User: The target is a DUF2240 family protein from Methanohalophilus.

Target sequence: MDELKCVVAGPFKRNEGGSMLPQDFEFSLSFDLKWMTPEQASKILDIALNSHLLYVEDEQLHPAFDPSTVDIPRGFIPSKDILHQITLVDQILEYIASCSNMDLKQVVSLVNNRHENLSGMVDVEVAALIIGRELGCDLDKFYERVLQNVSSNG

Starting minibinder: SDRYYEFMEAYLDFLFALSIGGDEEEIEELIERAREFAEEDPRFRRYYREMERMRDEYYRRRRR

Expert: Every structure and every effect on binding here is a computational prediction, not a measurement.

User: With lysine in place of the binder's Leu18 and glutamate in place of Arg61, does it hold the target any differently?

Expert: Not really; predicted binding is about the same. The starting design has no reliable placement on the target, and neither new residue makes a lasting contact. The start remains the best design so far.

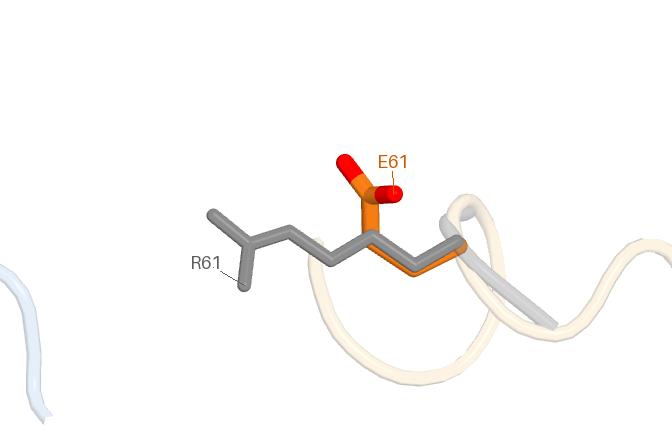
Glutamate in place of Arg61, with the old binder overlaid on the new pose and no target residue near enough to draw; close-ups show old side chains gray, new ones orange and target residues blue. Dashes in these pictures mark polar contacts in a single prediction; only those that persist from model to model count as bonds in the text.

User: Are glutamate in place of Asp13 and valine in place of Ser19 likely to strengthen binding?

Expert: No, they probably weaken it. Neither this mutant nor the start docks convincingly, so contacts cannot explain why.

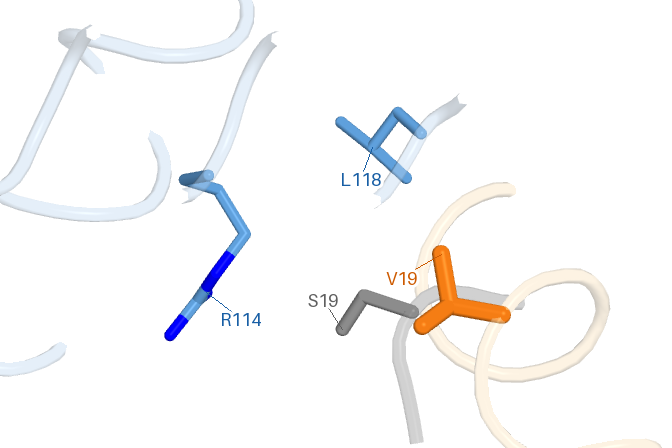
Valine in place of Ser19, with the target's Arg114 and Leu118.

User: Do isoleucine in place of Tyr11 and methionine in place of Phe16 bring a gain in affinity?

Expert: No, predicted affinity is essentially unchanged. In the first helix, Ile11 grazes the target's Leu147 and Met16 rests against its Glu134, apparently to little benefit. The start is kept.

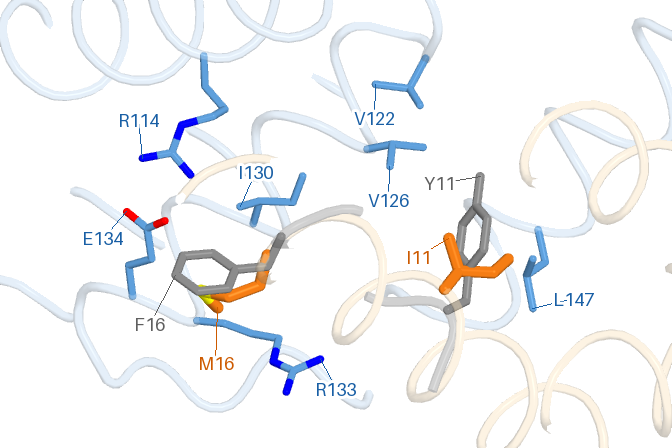
Isoleucine in place of Tyr11 and methionine in place of Phe16, with target residues including Glu134 and Leu147.

User: Consider lysine in place of Tyr5 and leucine in place of Tyr47. Do they raise, lower or preserve binding?

Expert: They raise predicted binding, and both carry forward. Where the pose was uncertain, Lys5 in the first helix now forms a salt bridge with the target's Asp140 and lies against its Tyr143. Leu47, in the third helix, meets the target's Val150. Charge pairing and hydrophobic contact could each help, but their shares cannot be separated.

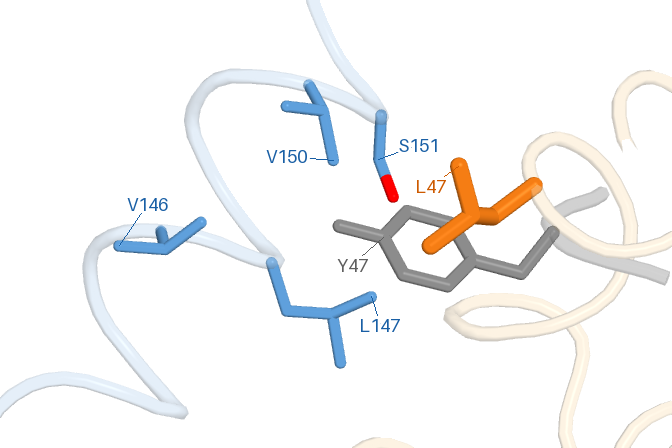
Leucine in place of Tyr47, with the target's Val146, Leu147, Val150 and Ser151.

User: With threonine in place of Phe16 and asparagine in place of Glu50, does the mutant bind more or less avidly than the best design so far?

Expert: Far more avidly in the prediction, so both swaps stay. Phe16 leaned on the target's Glu134, whereas Thr16 only brushes that residue and Ile130. Position 50 makes no lasting contact either way. Elsewhere, the binder's Glu9 gains a salt bridge to the target's Arg133 and a hydrogen bond to Tyr143, while the binder's Arg43 hydrogen-bonds to the target's Gln148. Less bulk at 16 may let the helix settle, though neither swap is tested alone.

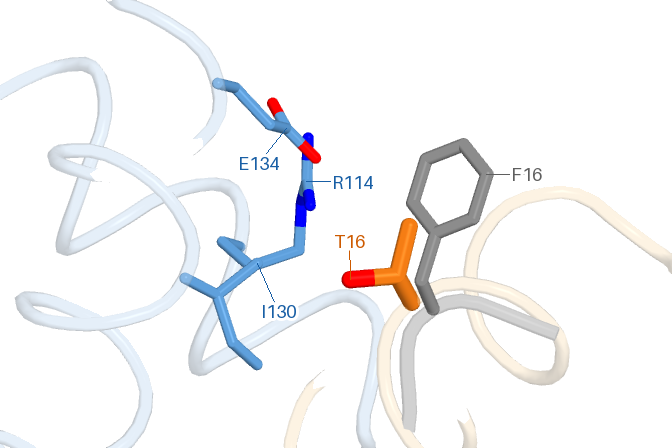
Threonine in place of Phe16, with the target's Arg114, Ile130 and Glu134.

User: Is serine in place of Tyr4 tolerated without loss of affinity?

Expert: Yes, and predicted affinity even improves, making this the best design so far. The tyrosine lay against the target's Tyr143 and Glu144. Serine instead hydrogen-bonds to Glu144, which also gains a salt bridge with the binder's Arg43. A small hydroxyl side chain seems to suit this acidic spot better than a large ring.

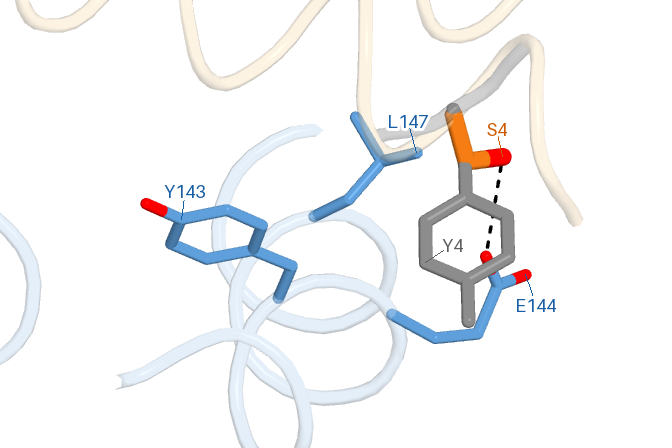
Serine in place of Tyr4, with the target's Tyr143, Glu144 and Leu147.

User: Do arginine in place of Met54 and leucine in place of Glu57 change the binder's hold?

Expert: Yes, the modelled hold weakens. Met54, in the third helix, covered the target's Met121 and Val122. Arginine keeps Met121 and hydrogen-bonds to its backbone, but loses Val122. Leu57 gives up glutamate's faint touch on Met121, and the binder's Arg61 loses its hydrogen bond to the target's Ser119. This greasy loop may prefer an uncharged partner.

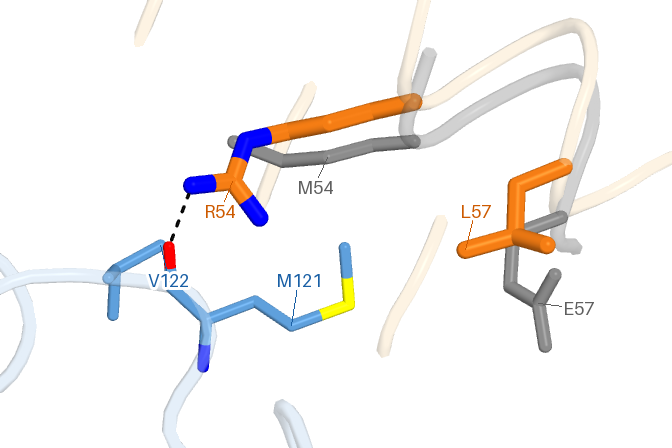
Arginine in place of Met54 and leucine in place of Glu57, with the target's Met121 and Val122.

User: Would lysine in place of Ser4 and proline in place of Glu9 be likely to strengthen binding?

Expert: No, they probably weaken it greatly. Lys4 loses serine's hydrogen bond to the target's Glu144. Pro9 still touches the target's Tyr143 and keeps a backbone hydrogen bond to Arg133, but glutamate's salt bridge to Arg133 and hydrogen bond to Tyr143 are gone. Proline may also distort the helix.

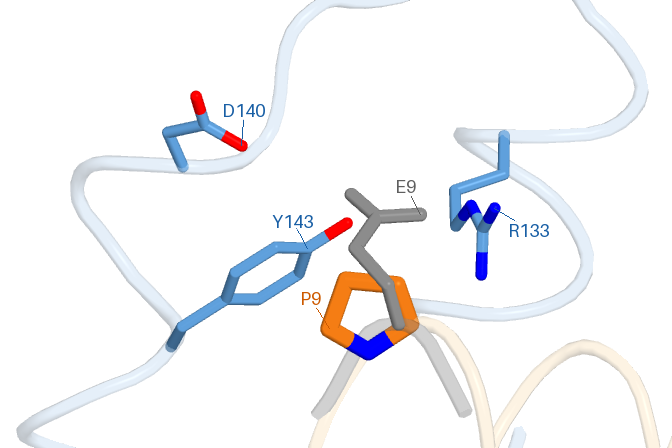
Proline in place of Glu9, with the target's Arg133, Asp140 and Tyr143.

User: Is affinity gained with aspartate in place of Glu9 and asparagine in place of Leu47?

Expert: No, predicted affinity falls sharply. Asp9 keeps the bonds to the target's Arg133 and Tyr143, though the shorter side chain no longer lies against the ring. Leu47 sat against the target's Val150 and Ser151, while Asn47 merely skims Leu147. Lost hydrophobic contact is a plausible cause, but either swap could contribute.

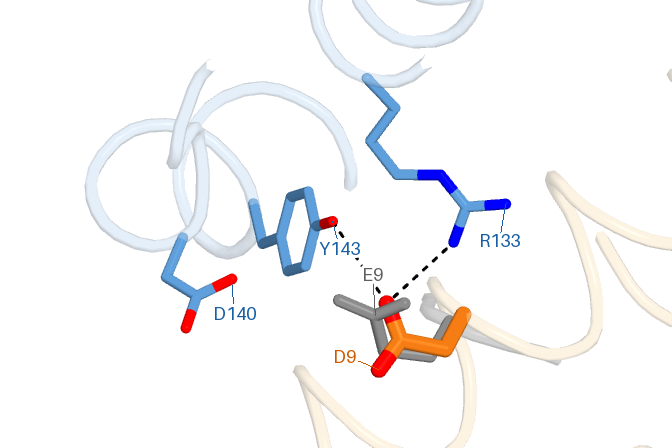
Aspartate in place of Glu9, with the target's Arg133, Asp140 and Tyr143.

User: Consider proline in place of Asp23 and asparagine in place of Leu47. Does binding rise, fall or hold?

Expert: It is predicted to fall a long way. Position 23 is in a binder loop and makes no lasting contact before or after. Asn47 only grazes the target's Leu147 and Val150, and new backbone hydrogen bonds elsewhere apparently fail to compensate. Suspicion falls on position 47, although proline could affect the fold.

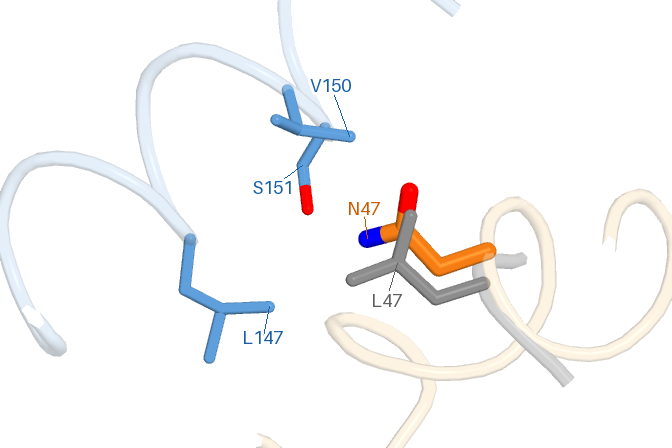
Asparagine in place of Leu47, with the target's Leu147, Val150 and Ser151.

User: Does a mutant with glutamine in place of Arg43 and lysine in place of Arg46 bind more or less avidly?

Expert: Less avidly, by prediction. Arg43 formed a salt bridge with the target's Glu144, hydrogen-bonded to Gln148 and lay along Leu147 and Ser151. The shorter, neutral glutamine retains only faint contact with the last two. Lys46 also loosens arginine's contact with the target's Ser151 and Asn153. Arg43's lost charge and reach look the likelier cause.

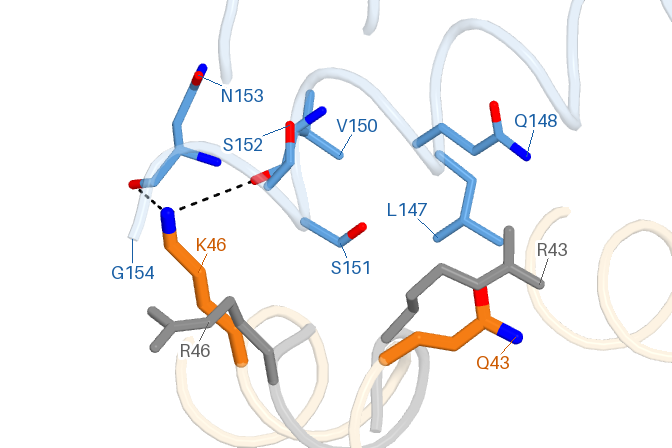
Glutamine in place of Arg43 and lysine in place of Arg46, with target residues including Leu147, Gln148, Ser151 and Asn153.

User: Are asparagine in place of Leu47 and leucine in place of Glu57 tolerated?

Expert: No, much predicted affinity is lost. Leu57 sits more snugly on the target's Met121 than glutamate did, but Asn47 again hardly reaches Leu147 and Val150, and the binder's Arg43 slips off the target's Leu147 and Ser151. Asn47 accompanies a large drop with each partner swap, suggesting that this patch needs a hydrophobic side chain.

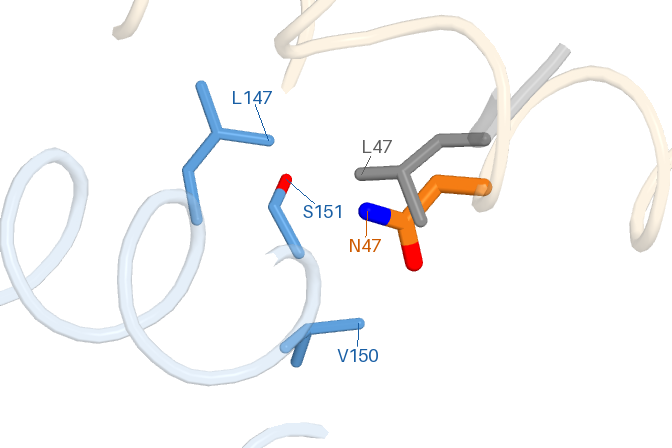
Asparagine in place of Leu47, with the target's Leu147, Val150 and Ser151.

User: With proline in place of Leu12 and isoleucine in place of Leu15, is the hold any different?

Expert: Yes, it is expected to loosen. Pro12 keeps the target's Leu129 and Arg133 but trades Tyr143 for Ile130. Ile15 keeps the target's Val122 and Ile130 and adds Leu118. The binder's Lys5, Phe7 and Ser19 lose contacts, while its Met8 and Arg46 gain some. Proline may be straining the first helix, since the contacts alone are inconclusive.

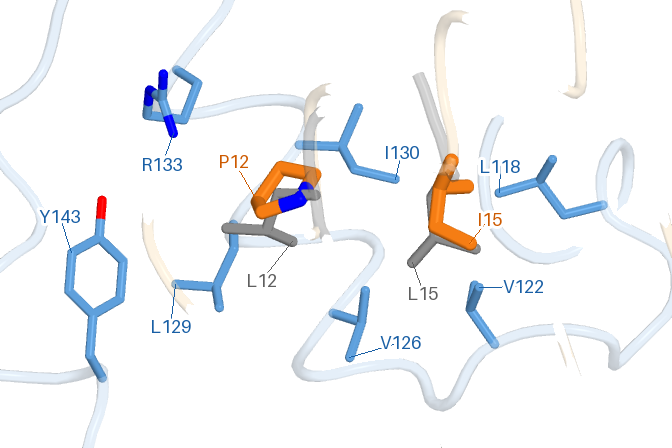
Proline in place of Leu12 and isoleucine in place of Leu15, with target residues including Leu118, Val122, Leu129, Ile130 and Tyr143.

User: Are arginine in place of Leu15 and aspartate in place of Ser19 likely to strengthen binding?

Expert: No, they probably weaken it. Arg15 forms a salt bridge with the target's Asp123 but abandons leucine's contact with Val122 and Ile130. Asp19 turns serine's hydrogen bond to the target's Arg114 into a salt bridge but leaves Leu118. The charge pairs seemingly do not repay the lost hydrophobic contact.

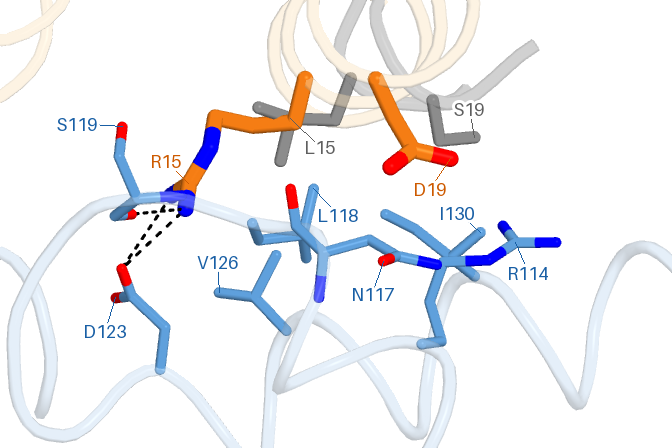
Arginine in place of Leu15 and aspartate in place of Ser19, with target residues including Arg114, Leu118, Asp123 and Ile130.

User: Do isoleucine in place of Ser1 and methionine in place of Arg46 improve affinity?

Expert: No, they reduce predicted affinity. Ile1 loses serine's light touch on the target's Glu144. Met46 keeps the target's Ser151 and exchanges Asn153 for Gly154, while the binder's Phe7 leaves the target's Leu147. These small shifts give no clear explanation.

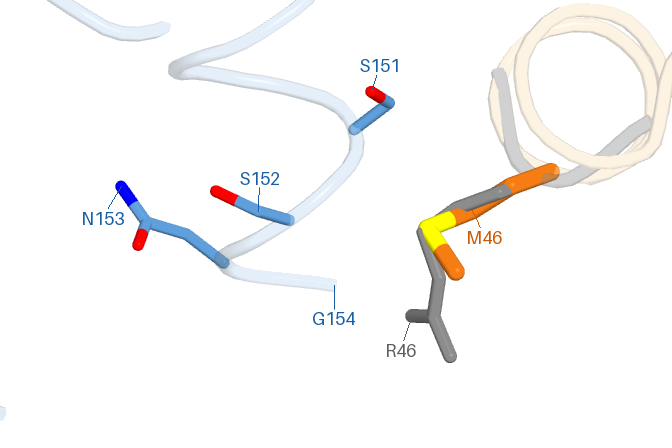
Methionine in place of Arg46, with the target's Ser151, Ser152, Asn153 and Gly154.

User: Consider valine in place of Arg46. Does it raise, lower or preserve binding?

Expert: It roughly preserves predicted binding, and the swap is not adopted. Valine keeps the target's Ser151 and gives up Asn153, while the binder's Glu57 settles against the target's Met121. Arginine thus seems dispensable here, hinting that the earlier losses involving position 46 owe more to the accompanying swaps.

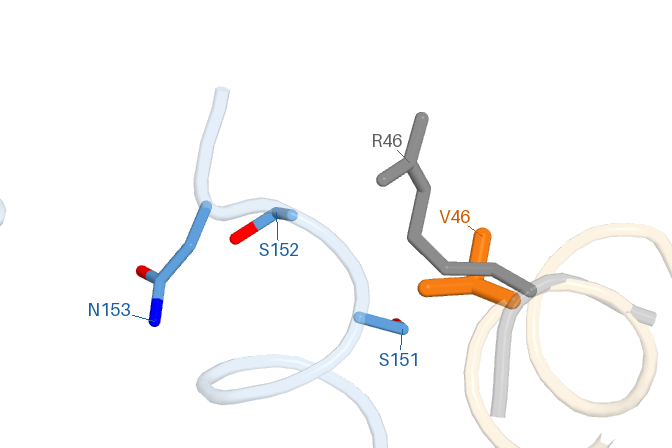
Valine in place of Arg46, with the target's Ser151, Ser152 and Asn153.

User: Which design is best overall, and what does this target want?

Expert: The best carries Ser4, Lys5, Thr16, Leu47 and Asn50. It is predicted to bind far better than the start, with a confidently modelled interface.

Final sequence: SDRSKEFMEAYLDFLTALSIGGDEEEIEELIERAREFAEEDPRFRRLYRNMERMRDEYYRRRRR

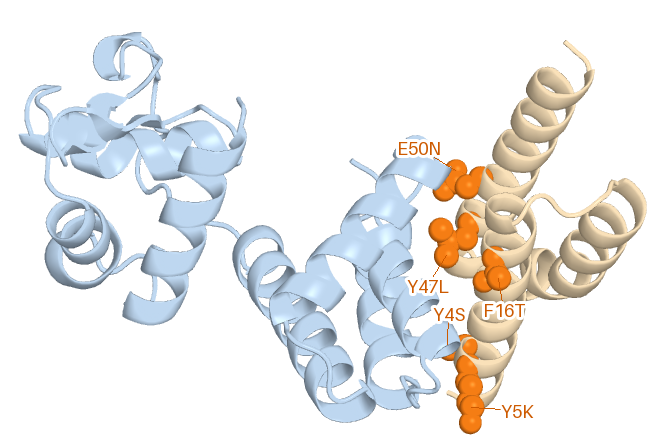
The final complex, with the target pale blue, the binder pale orange and side chains that differ from the start as orange spheres.

The predictions favor hydrophobic contact from the binder's first and third helices: Leu47 against the target's Val150, Leu12 against Leu129 and Tyr143, Leu15 against Val122 and Ile130, and Met54 against Met121 and Val122. The binder's Phe7, Met8 and Phe44, never varied, gather around the target's Leu147.

Around these, they favor complementary charges: the binder's Lys5 with the target's Asp140, Glu9 and Asp13 with Arg133, and Arg43 with Glu144. Small polar side chains appear to suit binder positions 4, 16 and 19, and position 46 accepts valine as well as arginine.

They disfavor asparagine at 47, arginine at 15 or 54, proline at 9 or 12, and glutamine at 43, though each of these cautions rests on paired swaps.